The target is a bacterial protein containing a DUF302 domain, and the binder is a nanobody, a single antibody domain that reaches its target mainly through three loops, CDR1, CDR2 and CDR3. Residues in both chains are numbered straight along the sequences shown, not by an antibody scheme. All structures and outcomes here are computed, not measured, so real experiments may turn out differently.

Target sequence: MKRFLLISVLCGVSLPLWAMGEGMTRVQSAFSVTETLDRLEGVLQRNGLTVFARIDHRAGAERVDLSIPDTQVLVFGNPRVGTRLMQCAPSVAIDLPLKALSWQDPAGQVWLAYNTSAYLKQRHRIKGCDSILSNMTQGLRTWATKAVTP

The site on the target combines helices and a strand. The helices offer acids (E35, D38, E41), bases (R39, R46, K146) and the polar Q45; the strand running from V51 to D56 offers greasy side chains and an exposed backbone.

Starting binder, the first template: QVQLQESGGGLVQAGGSLRLSCATSTHLSNIRLVAWFRQAPGKEREFVAVLAIESGFTDYANSVKNRFTISRDNAKNTVYLQMNSLKPEDTAVYYCAAREKPRGAYIQILYDNWGQGTQVTVSS

In the starting model, the binder's CDR1 and CDR2 lie over the charged helices. Its CDR3 runs beside the strand, where Y106, Q108 and L110 make backbone-to-backbone hydrogen bonds with the target's D56, R54 and F52. Each design below changes the current template, which is replaced only when a design is predicted to bind better.

Kindly let me know what you would expect R32E to do to the strength of binding, if anything. In the template, R32 in CDR1 forms a salt bridge with the target's D38 and also lies against the target's R54, a like charge.

Prediction: Probably weaken it, by a large margin. The template stays as it is. The model no longer places E32 with any confidence. The likely reason is charge: an acid here faces the target's D38, so attraction gives way to repulsion.

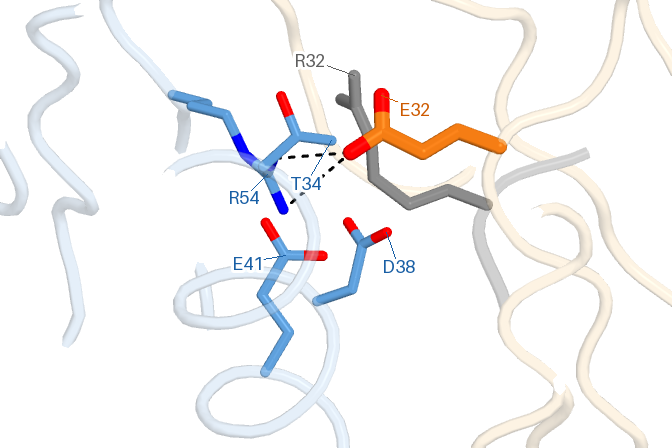
Close-up of R32E, with the old side chain in gray, the new one in orange and the target's T34, D38, E41 and R54 in blue. Dashes in these pictures mark polar contacts in a single prediction; only those that persist from model to model count as bonds in the text.

Explain whether the D59S variant gains or loses affinity for the target compared with the template. The binder's D59, in CDR2, forms salt bridges with two target bases, R46 and K146.

Prediction: It loses affinity, and the template is kept. S59 still makes a hydrogen bond to the target's R46, but both salt bridges are gone. A neutral side chain probably cannot replace an acid between two positive charges.

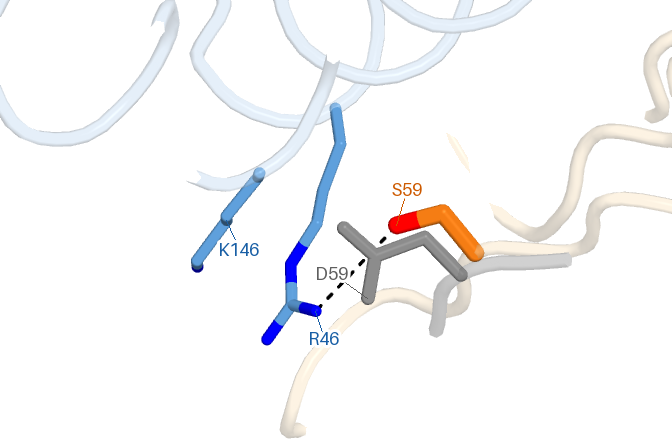
Close-up of D59S with the target's R46 and K146.

What happens to affinity for the target when R99H is introduced into the binder? R99, in CDR3, has a salt bridge with the target's E41 and a hydrogen bond to its Q45.

Prediction: Affinity rises, and R99H joins the template. H99 keeps a hydrogen bond to E41 and rests against it, while the binder's F37 lets go of Q45. On paper this is a loss of contacts, so they do not explain the gain.

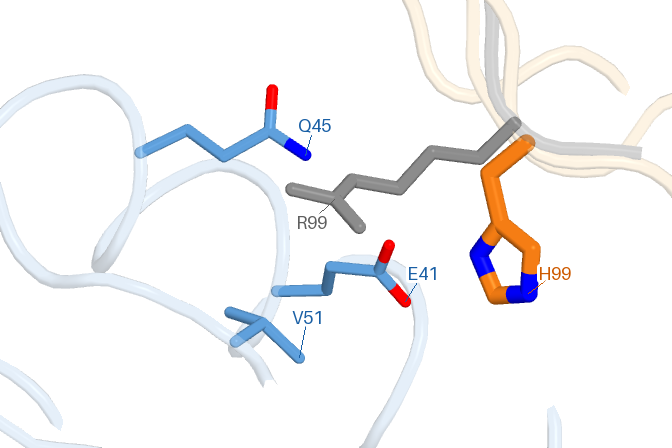
Close-up of R99H with the target's E41, Q45 and V51.

How would binding to the target shift if the binder took on R103K? R103 is also in CDR3, but it has no steady contact with the target.

Prediction: It would probably not shift, so the template is unchanged. K103 has no steady contact either. Swapping one positive side chain for another away from the interface plausibly leaves little to gain or lose.

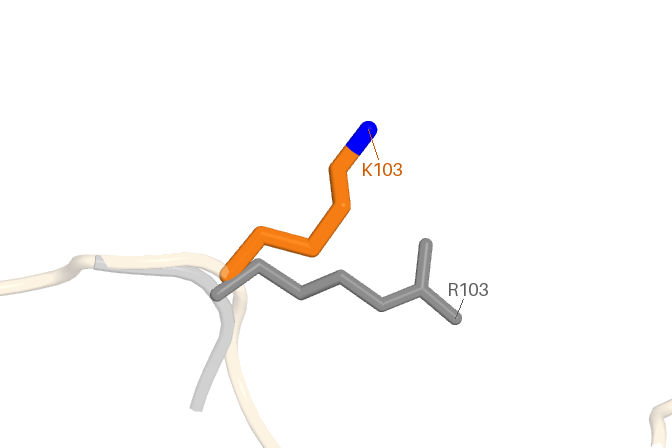
Close-up of R103K, where no target residue is near enough to be drawn.

Sort E54R into one of three bins: stronger binder, weaker binder, or no change. E54, in CDR2, sits near the target's D38, acid facing acid.

Prediction: Weaker binder, so E54 stays. R54 of the binder settles against the target's T34 and forms no salt bridge with D38. Removing a like-charge clash might sound helpful, but the modelled contacts do not show why this replacement costs affinity.

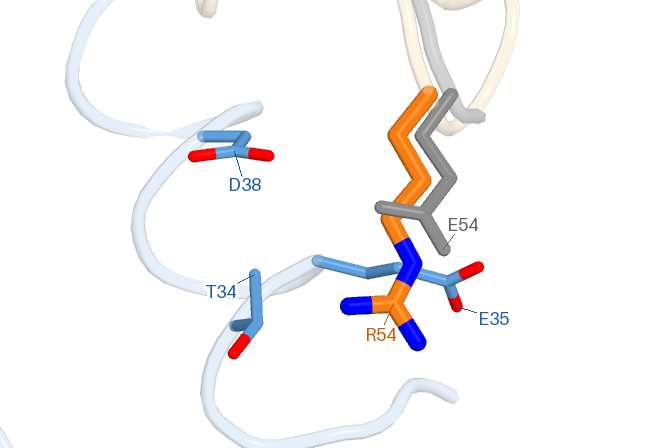
Close-up of E54R with the target's T34, E35 and D38.

Kindly let me know what you would expect S55A to do to the strength of binding, if anything. S55 is the neighboring CDR2 residue, and it rests against the target's E35.

Prediction: Probably strengthen it. S55A is carried forward alongside R99H. A55 touches the same E35, so the contact list gives no clear reason. One possibility is that the serine's hydroxyl was buried without a useful partner, a cost that alanine avoids.

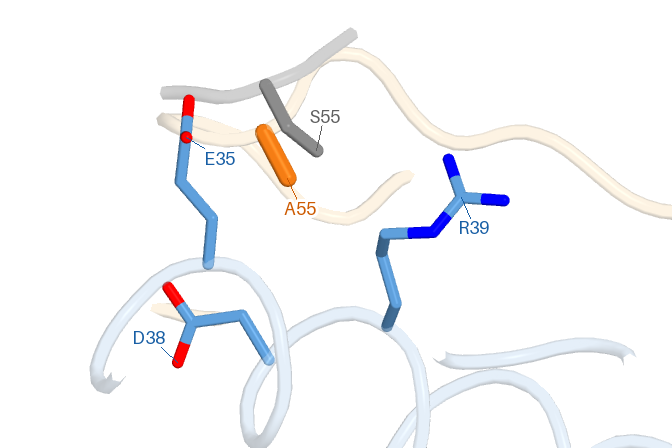
Close-up of S55A with the target's E35, D38 and R39.

Explain whether the E54R variant gains or loses affinity for the target compared with the template, now that residue 55 beside it is alanine. E54 is still close to the target's D38.

Prediction: It loses affinity, and the template keeps E54. The arginine again lies against T34 rather than pairing with D38. The smaller neighbor does not rescue the mutation, and the contacts still leave the loss unexplained.

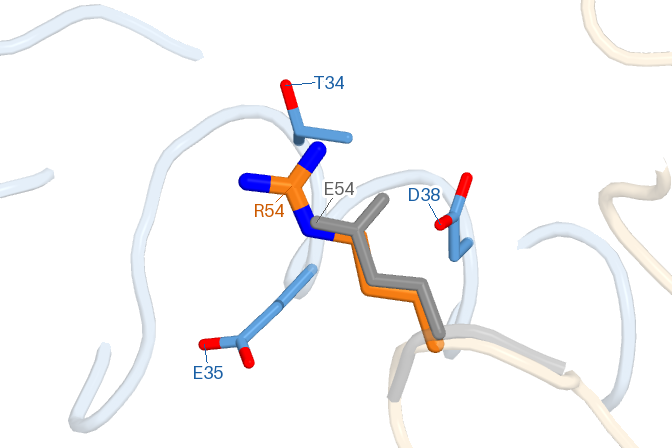
Close-up of E54R in the template carrying A55, with the target's T34, E35 and D38.

What happens to affinity for the target when D112F is introduced into the binder? D112, near the end of CDR3, makes only marginal contact with the target's Q45.

Prediction: Affinity rises, and D112F joins R99H and S55A in the template. F112 now lies firmly against Q45, and the binder's L33 reaches Q45 as well. The larger, uncharged ring probably covers surface that the short acid left open.

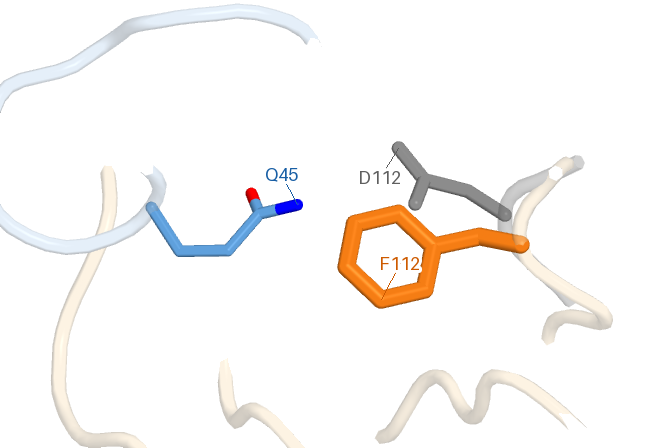
Close-up of D112F with the target's Q45.

How would binding to the target shift if the binder took on I109L? I109, in CDR3, only grazes the target's F52 and A53.

Prediction: It would probably not shift, and I109 remains. L109 grazes the same two residues, although L33 loses its contact with Q45. The two side chains are equally greasy and the same size, which fits the flat result.

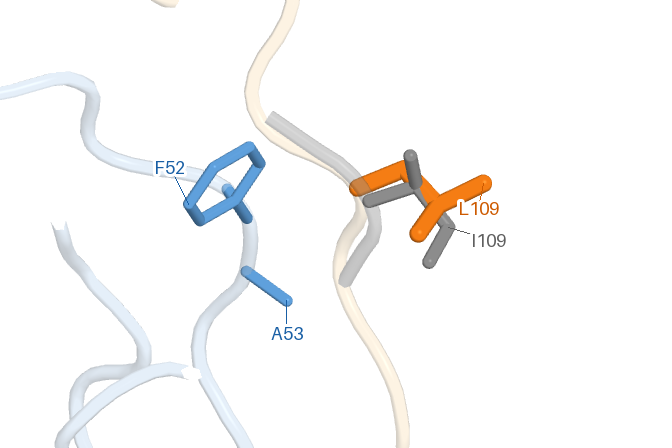
Close-up of I109L with the target's F52 and A53.

Sort E54G into one of three bins: stronger binder, weaker binder, or no change. E54 still places its negative charge near the target's D38.

Prediction: No change, so the template keeps E54. G54 barely reaches D38, and the binder's R32 no longer lies against D38. Removing the like charge brings no predicted benefit, perhaps because E54 was contributing little either way.

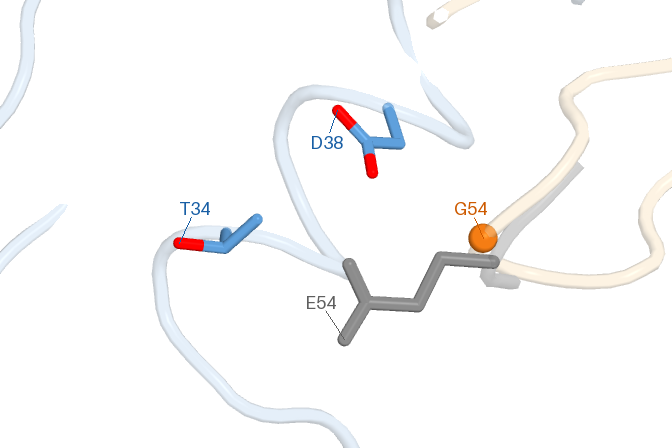
Close-up of E54G with the target's T34 and D38.

Kindly let me know what you would expect D59W to do to the strength of binding, if anything. D59 holds its salt bridges with the target's R46 and K146.

Prediction: Probably weaken it, by a large margin. D59 stays. W59 touches V43, R46 and K146, and the binder's F57 also gains contact with K146, yet the salt bridges are lost. As with serine, the missing negative charge is the likely problem; extra contact area does not make up for it.

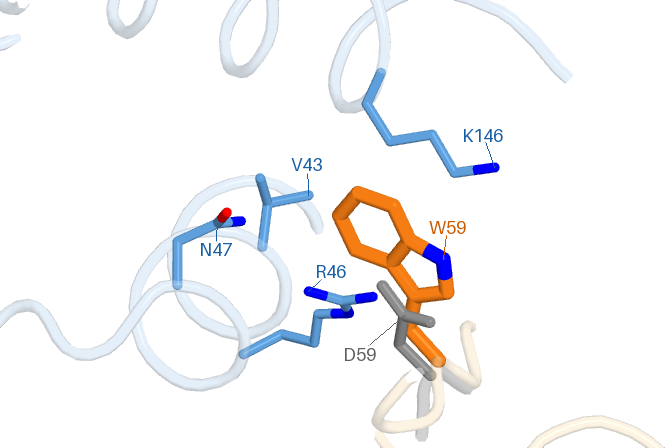
Close-up of D59W with the target's V43, R46, N47 and K146.

Explain whether the F57I variant gains or loses affinity for the target compared with the template. F57, in CDR2, covers the target's R39, G42 and V43.

Prediction: It loses affinity, and the drop is large, so F57 stays. I57 reaches only R39, and nearby D59 loses its salt bridge with K146. Isoleucine is greasy too, but it is smaller and lacks the flat ring, so it probably leaves the helix surface partly uncovered.

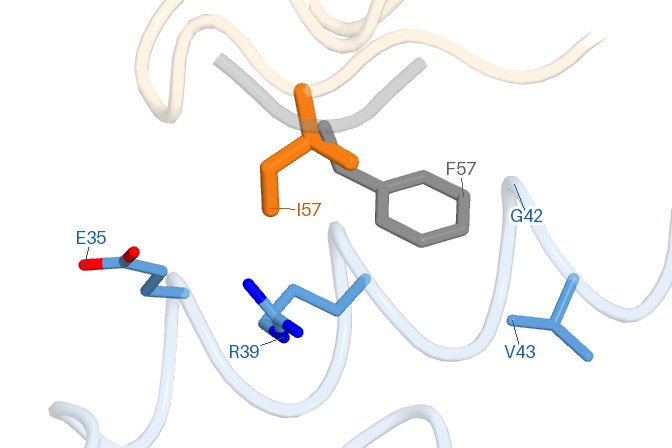
Close-up of F57I with the target's E35, R39, G42 and V43.

What happens to affinity for the target when L33F is introduced into the binder? L33, in CDR1, lies against the target's E41 and Q45.

Prediction: Affinity falls sharply, and L33 stays. F33 keeps E41 but loses Q45. That lost contact is unlikely to be the whole story, since I109L lost it too with no predicted penalty. The bulkier ring may simply fit poorly here.

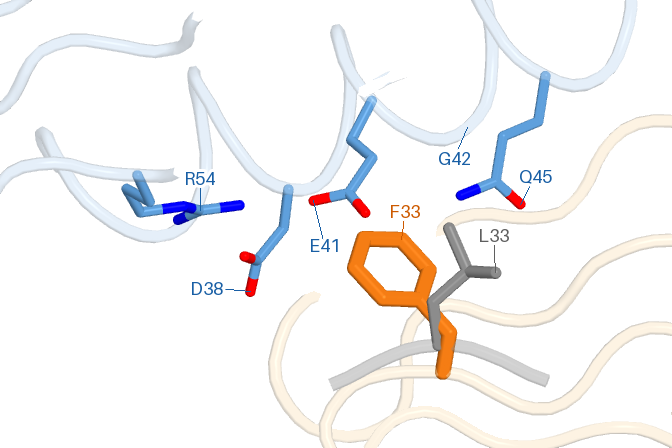
Close-up of L33F with the target's D38, E41, G42, Q45 and R54.

How would binding to the target shift if the binder took on A52Q? A52, in CDR2, is a small residue resting against the target's D38.

Prediction: It would likely weaken, and by a lot, so A52 is kept. The model gives Q52 no reliable placement. The probable reason is size: a long polar side chain takes the place of a tiny one at a close contact.

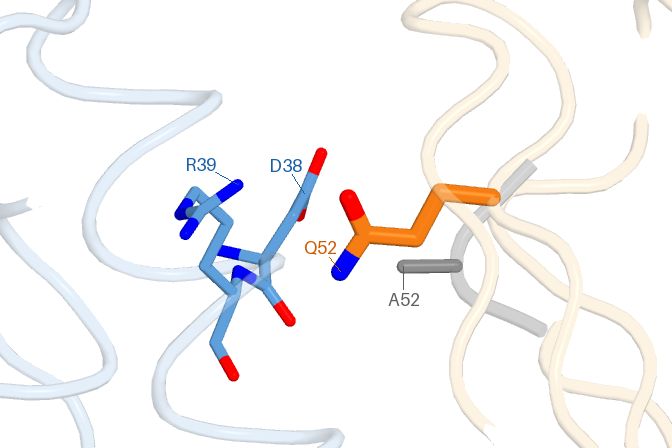
Close-up of A52Q with the target's D38 and R39.

Sort F112G into one of three bins: stronger binder, weaker binder, or no change. F112 now lies against the target's Q45.

Prediction: Weaker binder, by a large margin, so F112 stays. G112 has no steady contact with the target. L33 also loses Q45, and the binder's Q108 no longer lies against the target's R54, although H99 gains a hydrogen bond to Q45. Losing the whole ring is the likely cause.

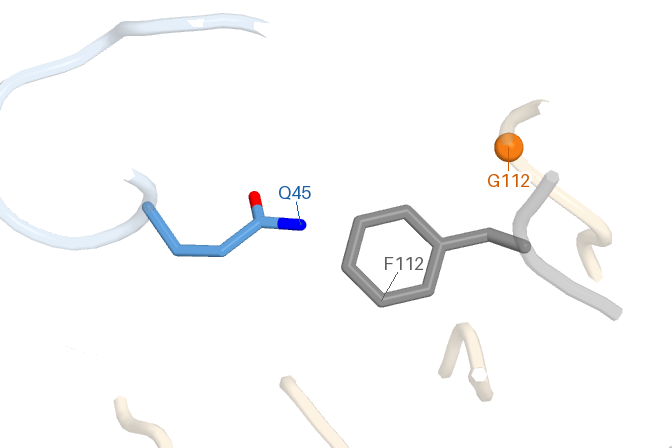
Close-up of F112G with the target's Q45.

Kindly let me know what you would expect H99R to do to the strength of binding, if anything. This restores the starting residue at 99, where H99 now has only marginal contact with the target's E41 and Q45.

Prediction: Probably nothing, so the template keeps H99. R99 regains its salt bridge with E41, and R32 forms one with E41 too, but L33 loses Q45. Gains and losses may offset each other. The benefit of histidine seen earlier seems to depend on the residues around it.

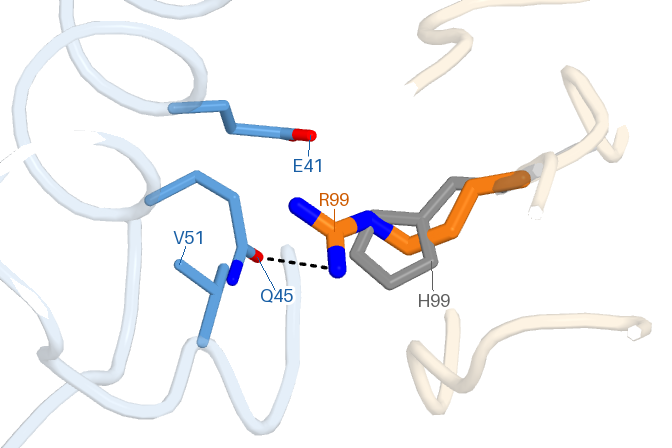
Close-up of H99R with the target's E41, Q45 and V51.

The best design overall is therefore the template carrying R99H/S55A/D112F, predicted to bind far better than the starting binder, with a confidently modelled interface.

Final binder: QVQLQESGGGLVQAGGSLRLSCATSTHLSNIRLVAWFRQAPGKEREFVAVLAIEAGFTDYANSVKNRFTISRDNAKNTVYLQMNSLKPEDTAVYYCAAHEKPRGAYIQILYFNWGQGTQVTVSS

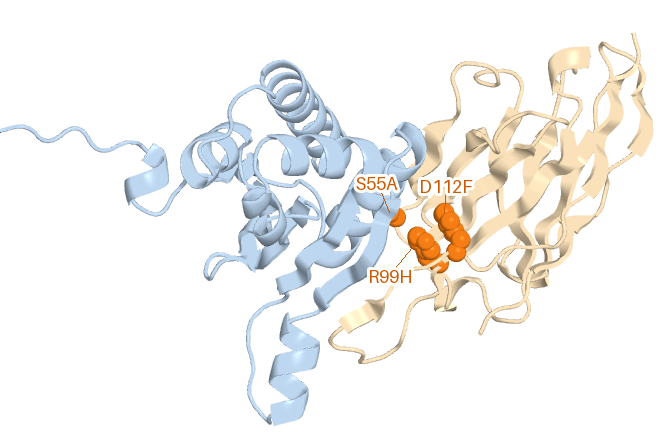
The whole final complex, with the target in pale blue, the binder in pale orange and the side chains that differ from the start as orange spheres.

What does this target want from a binder? The predictions favor matching its charges first. Position 59 needs an acid between the target's R46 and K146; neither a small polar residue nor a large aromatic one replaces it. Position 32 favors a base facing D38, and an acid there should be avoided. Next comes shape. Position 57 wants phenylalanine over R39, G42 and V43, and position 112 wants the same ring against Q45, with both aspartate and glycine predicted to be poorer. Position 33 prefers leucine to phenylalanine, and position 52 should stay small.

Other positions call for more caution. At 55, alanine is favored over serine for reasons the contacts leave open. At 54, glycine is tolerated but arginine is not, so removing a like charge is no guaranteed gain. At 99, histidine helped in the starting binder but is on a par with arginine in the final one. The gentle swaps at 103 and 109 make no predicted difference. The backbone pairing between CDR3 and the target's strand runs through the final model as it did the first; no mutation tested it directly, so keeping it is the prudent choice.